# Binder swaps against a TfoX N-terminal domain protein

The target is the TfoX N-terminal domain-containing protein from Deltaproteobacteria bacterium.

Target sequence: MSEPSPEVIAAFETALPEDDRVEQKKMFGSPCAFVHRQMFFGTFEASIVARVGPERVLALAEQPGMQVFTLAPDKQWDDYVQMDPTTDPAMVAELATEALAWAAALPKKVKRPKKKLRRRRQKASPTG

Starting binder sequence: NPESEVERLERVSREKAQRLVDAAGLDYLSAGERARIKYILEWIDAMKYLTPPPLTFDELYNQ

A model of the two together, with the target as the first chain:
Amino acid sequence: MSEPSPEVIAAFETALPEDDRVEQKKMFGSPCAFVHRQMFFGTFEASIVARVGPERVLALAEQPGMQVFTLAPDKQWDDYVQMDPTTDPAMVAELATEALAWAAALPKKVKRPKKKLRRRRQKASPTG
Amino acid sequence: NPESEVERLERVSREKAQRLVDAAGLDYLSAGERARIKYILEWIDAMKYLTPPPLTFDELYNQ
Repeated sequence: MSEPSPEVIAAFETALPEDDRVEQKKMFGSPCAFVHRQMFFGTFEASIVARVGPERVLALAEQPGMQVFTLAPDKQWDDYVQMDPTTDPAMVAELATEALAWAAALPKKVKRPKKKLRRRRQKASPTG
Repeated sequence: NPESEVERLERVSREKAQRLVDAAGLDYLSAGERARIKYILEWIDAMKYLTPPPLTFDELYNQ
């Protein structure tokens, strides 16, 4: 079982922005935070992750203890930085705030219409 | 209480991950190793929906 330790949870909760738009939910037992239905900050095993965009992640990954969020050797999430929970709490809070602002500036994610009209205009098939 | 969108995603991704683990013939691994493989697979599947690529032009017009 890969649920985060109390120390990881505490670091996450300490850094979580106080903002009415933020919803906290657990994903597979790991606390994560969402704005406009998009994850921006969360926990994974013994790490904390923040969605700050790929250029910012590359810059941050130059520092010890910071890396691109990696789930498996060939599964990386380029717009998330992954950090150790012992990272300076002020830095974690700064990145959580940056991530909230970054994600909140994206177009709002809406539910895809389940009842989209039966579109007869399917993508052009070569046999079309 | 109706299942939230996040709870539904979690359940669906767990089911997909379980099917993959069952089909992979991993009985030679420890229970802990299998659980970790399943956990990684759950996250890989769920992340596609939690952090989708930017909306396409068509998706923007469906808002």

Every structure and every effect on binding below was computed, not measured in a laboratory.

## Step 1: M47I

How does M47I, on the binder's helix 2, change affinity for the target?

Prediction: Probably lowers it. The starting design is the first running best, and it stays so. In it, M47 packs against the target's F69, W77 and Y80. With I47, the model finds no placement it trusts. A likely reason is that isoleucine is shorter and stiffer than methionine, so it fills this aromatic pocket less well.

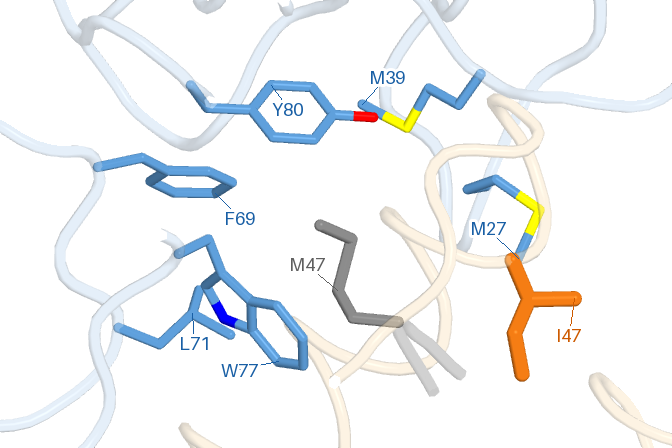
M47I, with the old side chain in gray, the new one in orange, and the target's M27, M39, F69, L71, W77 and Y80 in blue. These views use one predicted model apiece and draw its polar contacts as dashes; the discussion ignores those that don't recur across predictions.

## Step 2: W43Y/Y49F/L50F

Say we engineered W43Y/Y49F/L50F into helix 2 of the binder. Gain, loss, or no real change in binding?

Prediction: Loss. The running best is unchanged. W43 lies against the target's M27, F28, S30, F44 and L71, while L50 packs on M27, F34 and M39 and shares a backbone-to-backbone H-bond with M39. Y49 only grazes K109. No reliable pose emerges for the trio. Tyrosine is smaller than tryptophan, which may cost contact, but the three swaps can't be separated.

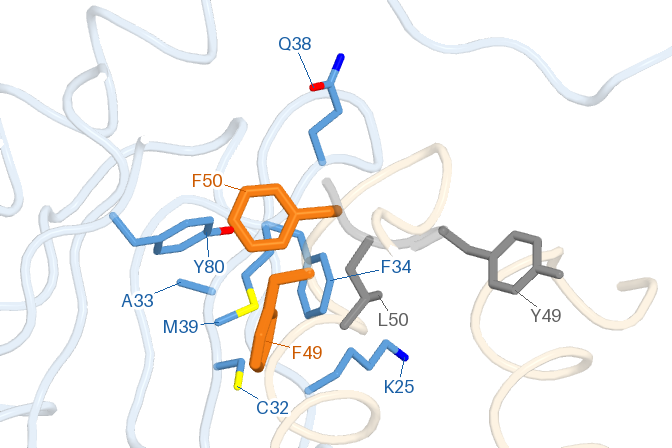
L50F and Y49F, shown with the target's K25, C32, A33, F34, Q38, M39 and Y80.

## Step 3: Q63Y

Q63Y, at the binder's last residue: keep or toss, binding-wise?

Prediction: Toss; binding worsens. The running best keeps Q63. That glutamine sits in a loop and has no steady contact with the target, and the tyrosine version has no dependable pose. The contacts don't explain this loss.

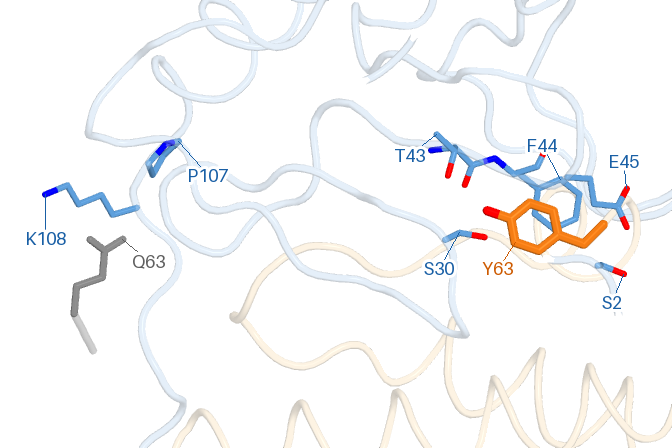
Q63Y, shown with the target's S2, S30, T43, F44, E45, P107 and K108.

## Step 4: R36S

Is complex formation with the target favoured or disfavoured by R36S, on helix 2?

Prediction: Disfavoured. R36 stays in the running best, where it forms a salt bridge with the target's E45. The model can't place S36 with confidence. Serine is short and uncharged, so it can't replace that salt bridge, which probably accounts for the loss.

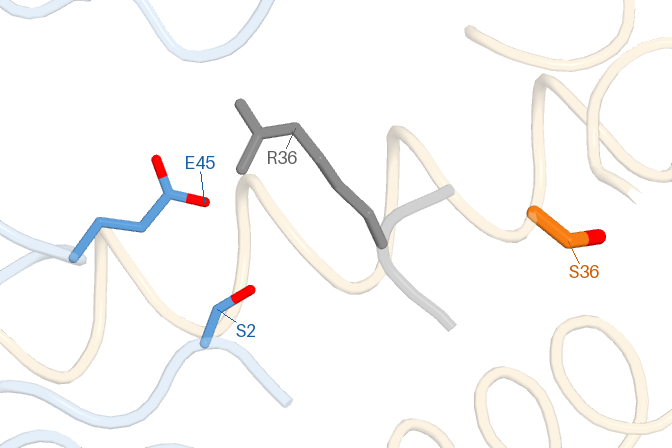
R36S, shown with the target's S2 and E45.

## Step 5: P52N

How does P52N, in the loop after helix 2, change affinity for the target?

Prediction: Probably raises it. P52N is carried forward into the running best. P52 has only marginal contact with the target's Q38, R51 and K109, whereas N52 H-bonds to K109. Elsewhere, the binder's L9 now packs on M27, and the backbone of T51 H-bonds to R51. The likely gain is polarity: asparagine has a side chain that can H-bond, and proline does not.

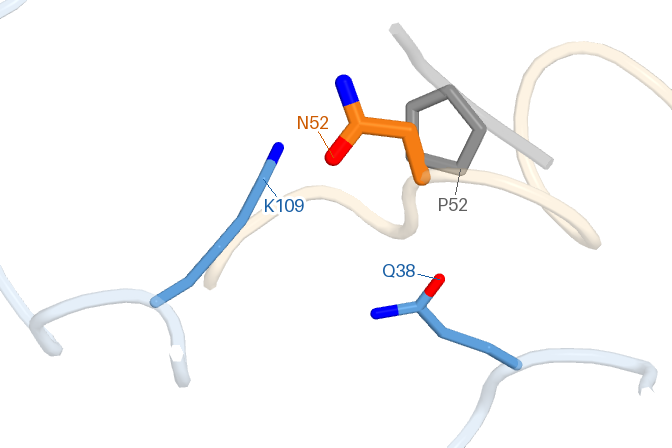
P52N, shown with the target's Q38 and K109.

## Step 6: E5R/V6A/E42H

Say we engineered E5R/V6A on helix 1 and E42H on helix 2. Gain, loss, or no real change in binding?

Prediction: Loss, and a large one. None of the three is kept. In the running best, E5 forms a salt bridge with the target's R37, V6 packs on K25, and E42 packs on F28. The triple variant has no trustworthy pose. E5R puts a positive charge where the target already has one, a plausible source of repulsion, though the shares of the three swaps remain unknown.

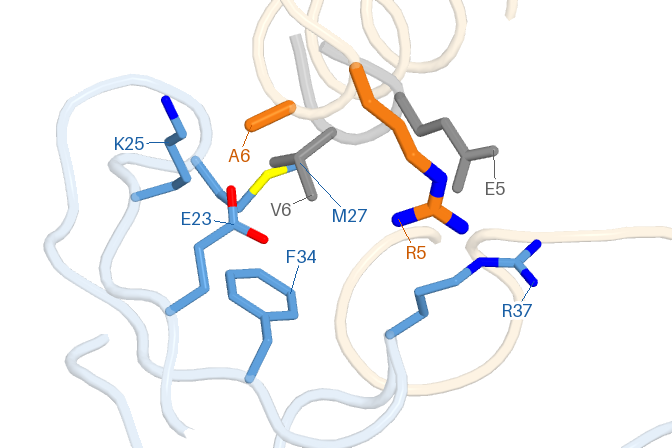
V6A and E5R, shown with the target's E23, K25, M27, F34 and R37.

## Step 7: E5D

E5D, on helix 1: keep or toss, binding-wise?

Prediction: Either. Binding is about the same, and the running best retains E5. D5 keeps the salt bridge with the target's R37. The binder's T51 gains packing on R51, while L9 loses its packing on M27. The shared negative charge probably matters more here than the one-carbon difference in length.

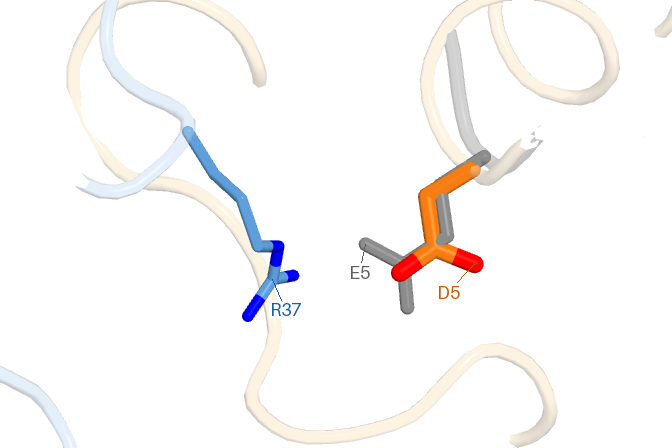
E5D, shown with the target's R37.

## Step 8: Y39F/L50Q/E59L

Is complex formation with the target favoured or disfavoured by Y39F/L50Q on helix 2 with E59L on helix 3?

Prediction: Strongly disfavoured. The running best stands. There, Y39 packs on the target's S2, F28 and F44; L50 packs on M27, F34 and M39 and has its backbone H-bond with M39; E59 makes slight contact with R112. The variant can't be posed confidently. Polar glutamine is a poor match for L50's greasy surroundings, a likely contributor, but the trio was tested only together.

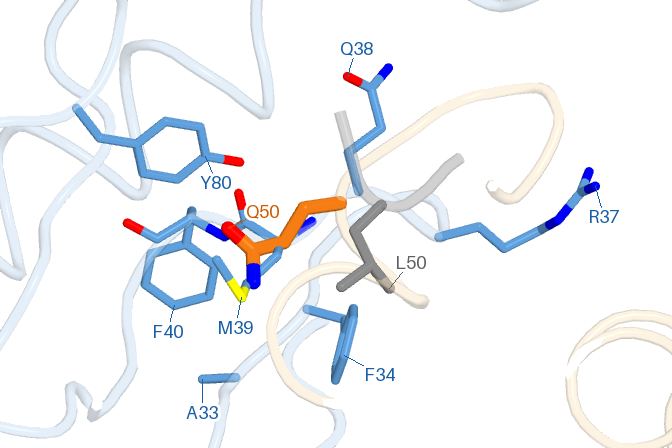
L50Q, shown with the target's A33, F34, R37, Q38, M39, F40 and Y80.

## Step 9: K48E

How does K48E, on helix 2, change affinity for the target?

Prediction: Probably raises it. K48E joins P52N in the running best. K48 merely brushes the target's W77; E48 packs on W77 and forms a salt bridge with K75. This comes despite losses elsewhere: L9 no longer packs on M27, and L50 gives up both its packing and its backbone H-bond with M39. The reversed charge is the probable reason, since a negative side chain suits a neighbouring lysine.

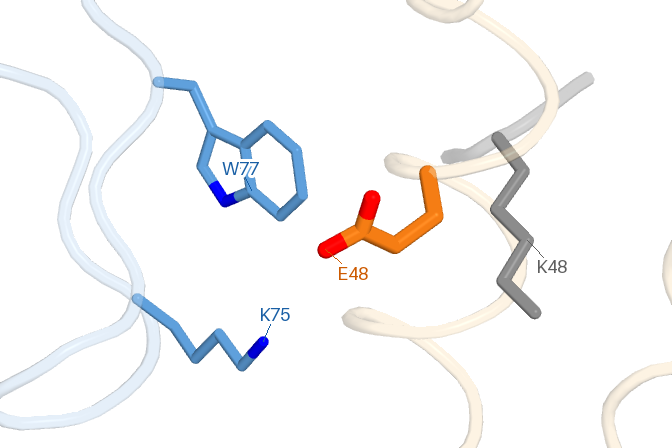
K48E, shown with the target's K75 and W77.

## Step 10: R14M/Y39Q/L50E

Say we engineered R14M on helix 1 and Y39Q/L50E on helix 2. Gain, loss, or no real change in binding?

Prediction: Loss, again a large one. The running best keeps all three original residues. R14 packs on the target's F28, Y39 on M1 and F44, and L50 on M27 and F34. The variant yields no pose worth trusting. Placing a charge at L50, among hydrophobic residues, probably hurts, but this test can't isolate it.

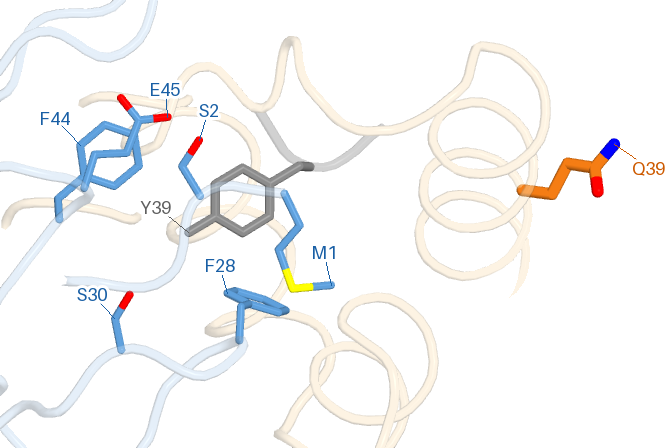
Y39Q, shown with the target's M1, S2, F28, S30, F44 and E45.

## Step 11: E48A

E48A, at the helix 2 position changed in step 9: keep or toss, binding-wise?

Prediction: Toss; binding worsens. E48 remains in the running best. A48 loses the salt bridge with the target's K75 and has only faint contact with W77. R14 also stops packing on F28. New contacts don't make up for this: Y39 H-bonds to S30, M47 packs on L71, and P54 packs on P107. Alanine is small and uncharged, which supports the idea that the glutamate's charge is useful here.

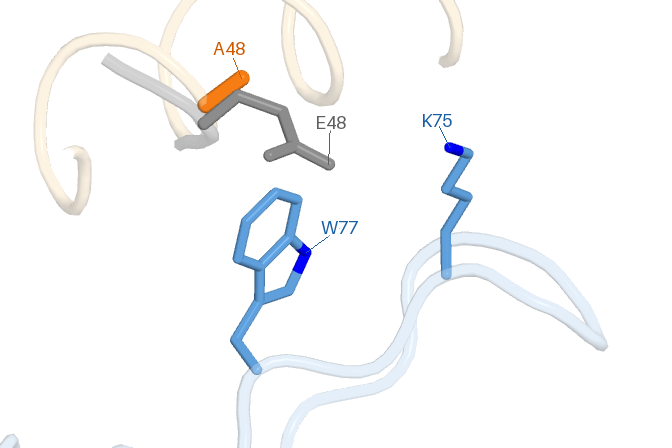
E48A, shown with the target's K75 and W77.

## Step 12: Y49K

Is complex formation with the target favoured or disfavoured by Y49K, on helix 2?

Prediction: Neither; formation is about equally favourable, and Y49 stays in the running best. Both tyrosine and lysine touch the target's K109 only lightly, while L50 regains packing on M39. With so little contact at stake, a small effect is unsurprising.

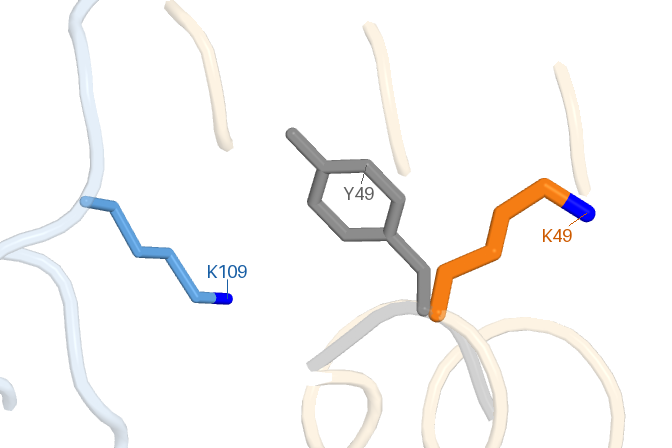
Y49K, shown with the target's K109.

## Step 13: Y61L

How does Y61L, on helix 3, change affinity for the target?

Prediction: Probably leaves it about unchanged. The running best keeps Y61. Its contact with the target's P113 is slight, and L61 has no steady contact at all. Y39 gains an H-bond to S30. The swap likely matters little because this position contributes little.

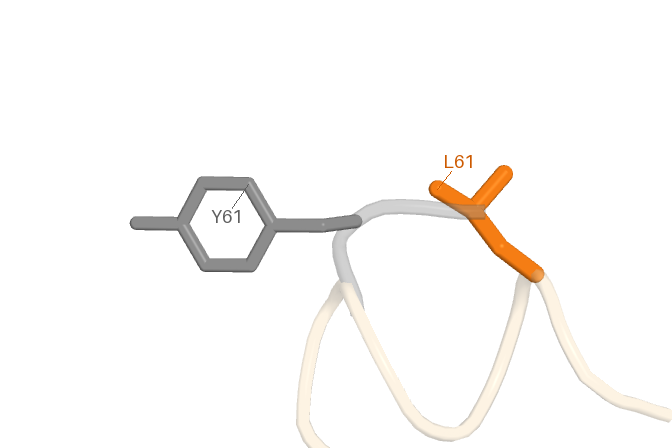
Y61L, with the old binder laid onto the new pose; no target residue is close enough to be drawn.

## Step 14: M47T

Say we engineered M47T into helix 2 of the binder. Gain, loss, or no real change in binding?

Prediction: Loss, and a large one. M47 stays in the running best, where it packs on the target's M39, F69, W77 and Y80. T47 gets no confident placement. Threonine is both smaller and more polar than methionine, so it probably suits this hydrophobic pocket badly.

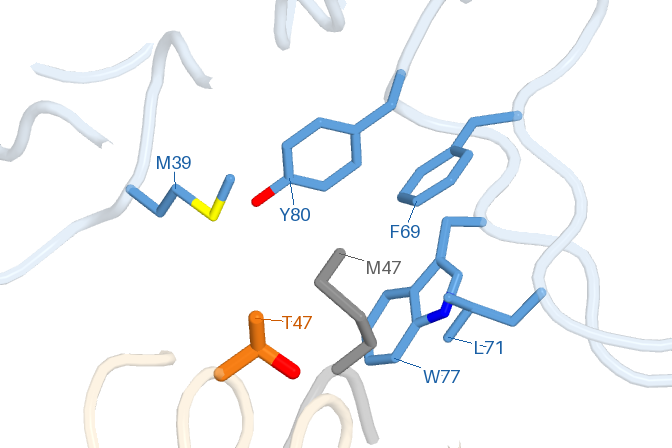
M47T, shown with the target's M39, F69, L71, W77 and Y80.

## Step 15: S4D/L20I/P54E

S4D in the loop before helix 1, L20I on helix 1 and P54E in the loop after helix 2: keep or toss, binding-wise?

Prediction: Keep; binding improves. All three enter the running best. S4 has no steady contact, but D4 forms a salt bridge with the target's K25. Position 20 touches nothing steadily before or after. P54 gives up its packing on K109, and E54 finds no steady partner; R14 loses its packing on F28. The new salt bridge is the likeliest help, though the swaps were never tested apart.

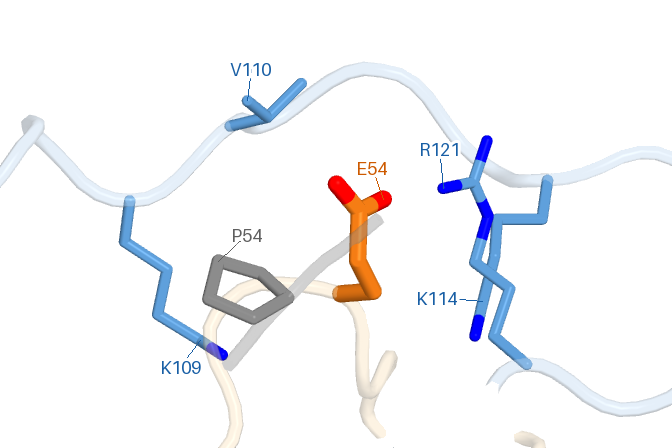
P54E, shown with the target's K109, V110, K114 and R121.

## Step 16: E10S/E42I/L50F

Is complex formation with the target favoured or disfavoured by E10S on helix 1 with E42I/L50F on helix 2?

Prediction: Disfavoured. The running best holds. E10 H-bonds to the backbone of the target's F28 and packs on it; S10 only packs. I42 still packs on F28, and F50 still packs on M27 and F34, with a backbone-to-backbone H-bond to M39 added. Around them, L9, I40 and A46 gain packing, while V6 loses F34 and S13 loses F28. The missing E10 H-bond may matter, but the blame can't be assigned.

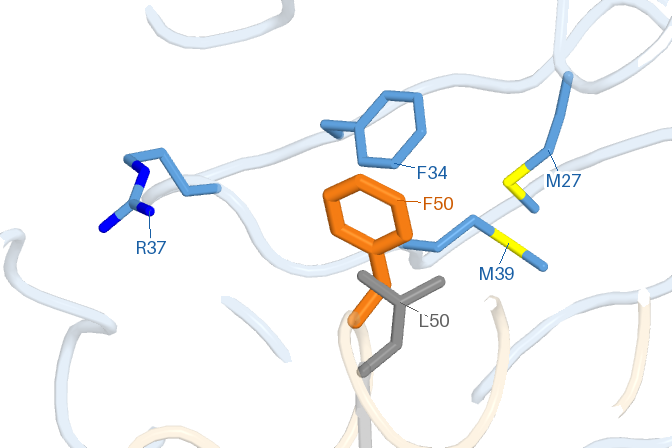
L50F, shown with the target's M27, F34, R37 and M39.

## Step 17: D27S

How does D27S, in the loop between helices 1 and 2, change affinity for the target?

Prediction: Probably leaves it about unchanged. D27 stays. Neither residue has a steady contact with the target, and the only gain is an H-bond from Y39 to the backbone of S2. A position away from the interface would be expected to have little effect.

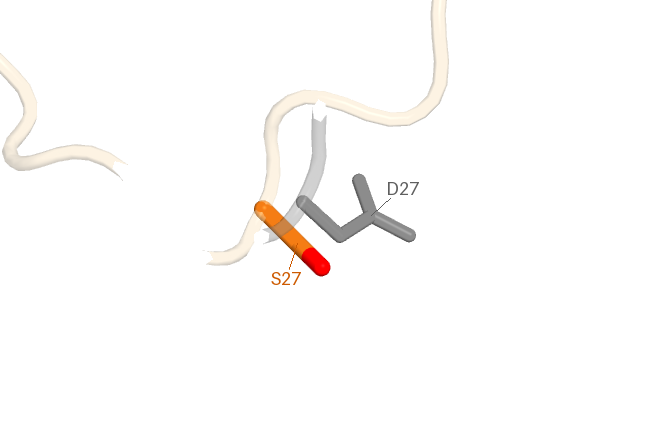
D27S; no target residue is close enough to be drawn.

## The design that stands

The overall best is the running best from step 15, carrying S4D/L20I/K48E/P52N/P54E. It is predicted to bind far better than the starting design.

Final binder sequence: NPEDEVERLERVSREKAQRIVDAAGLDYLSAGERARIKYILEWIDAMEYLTNPELTFDELYNQ

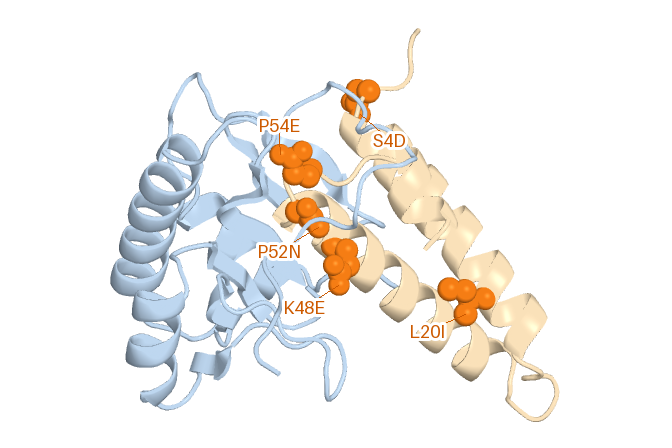
The whole final complex, with the target in pale blue, the binder in pale orange, and the side chains that differ from the start as orange spheres.

## What this target wants from a binder

The predictions favour a greasy centre on helix 2 ringed by matched charges. M47 is the best-supported hydrophobic position: tested alone, both isoleucine and threonine lose, the polar one by more. It seems to need a long, flexible, nonpolar side chain against F69, W77 and Y80. W43 and L50 also sit on hydrophobic target residues. Every variant that changed L50 lost, most heavily with glutamine or glutamate, but always alongside other swaps, so keeping leucine is sensible rather than proven.

Around that centre, charge should oppose charge. Position 48 favours glutamate facing K75, over both lysine and alanine. Position 36 favours arginine facing E45, over serine. Position 5 accepts glutamate or aspartate facing R37; arginine there appeared only within a losing trio. Aspartate at position 4, facing K25, looks helpful, but it arrived with two other swaps. In the loop, asparagine at position 52 is favoured over proline, near K109.

What to avoid, then, is shrinking or polarising M47, removing the charges at 36 and 48, and, more tentatively, placing polar or charged groups at 50. Positions 27, 49 and 61 tolerated the single swaps tried alone. Lack of contact is no guarantee of freedom, though: Q63Y is predicted to weaken binding for reasons the contacts don't show.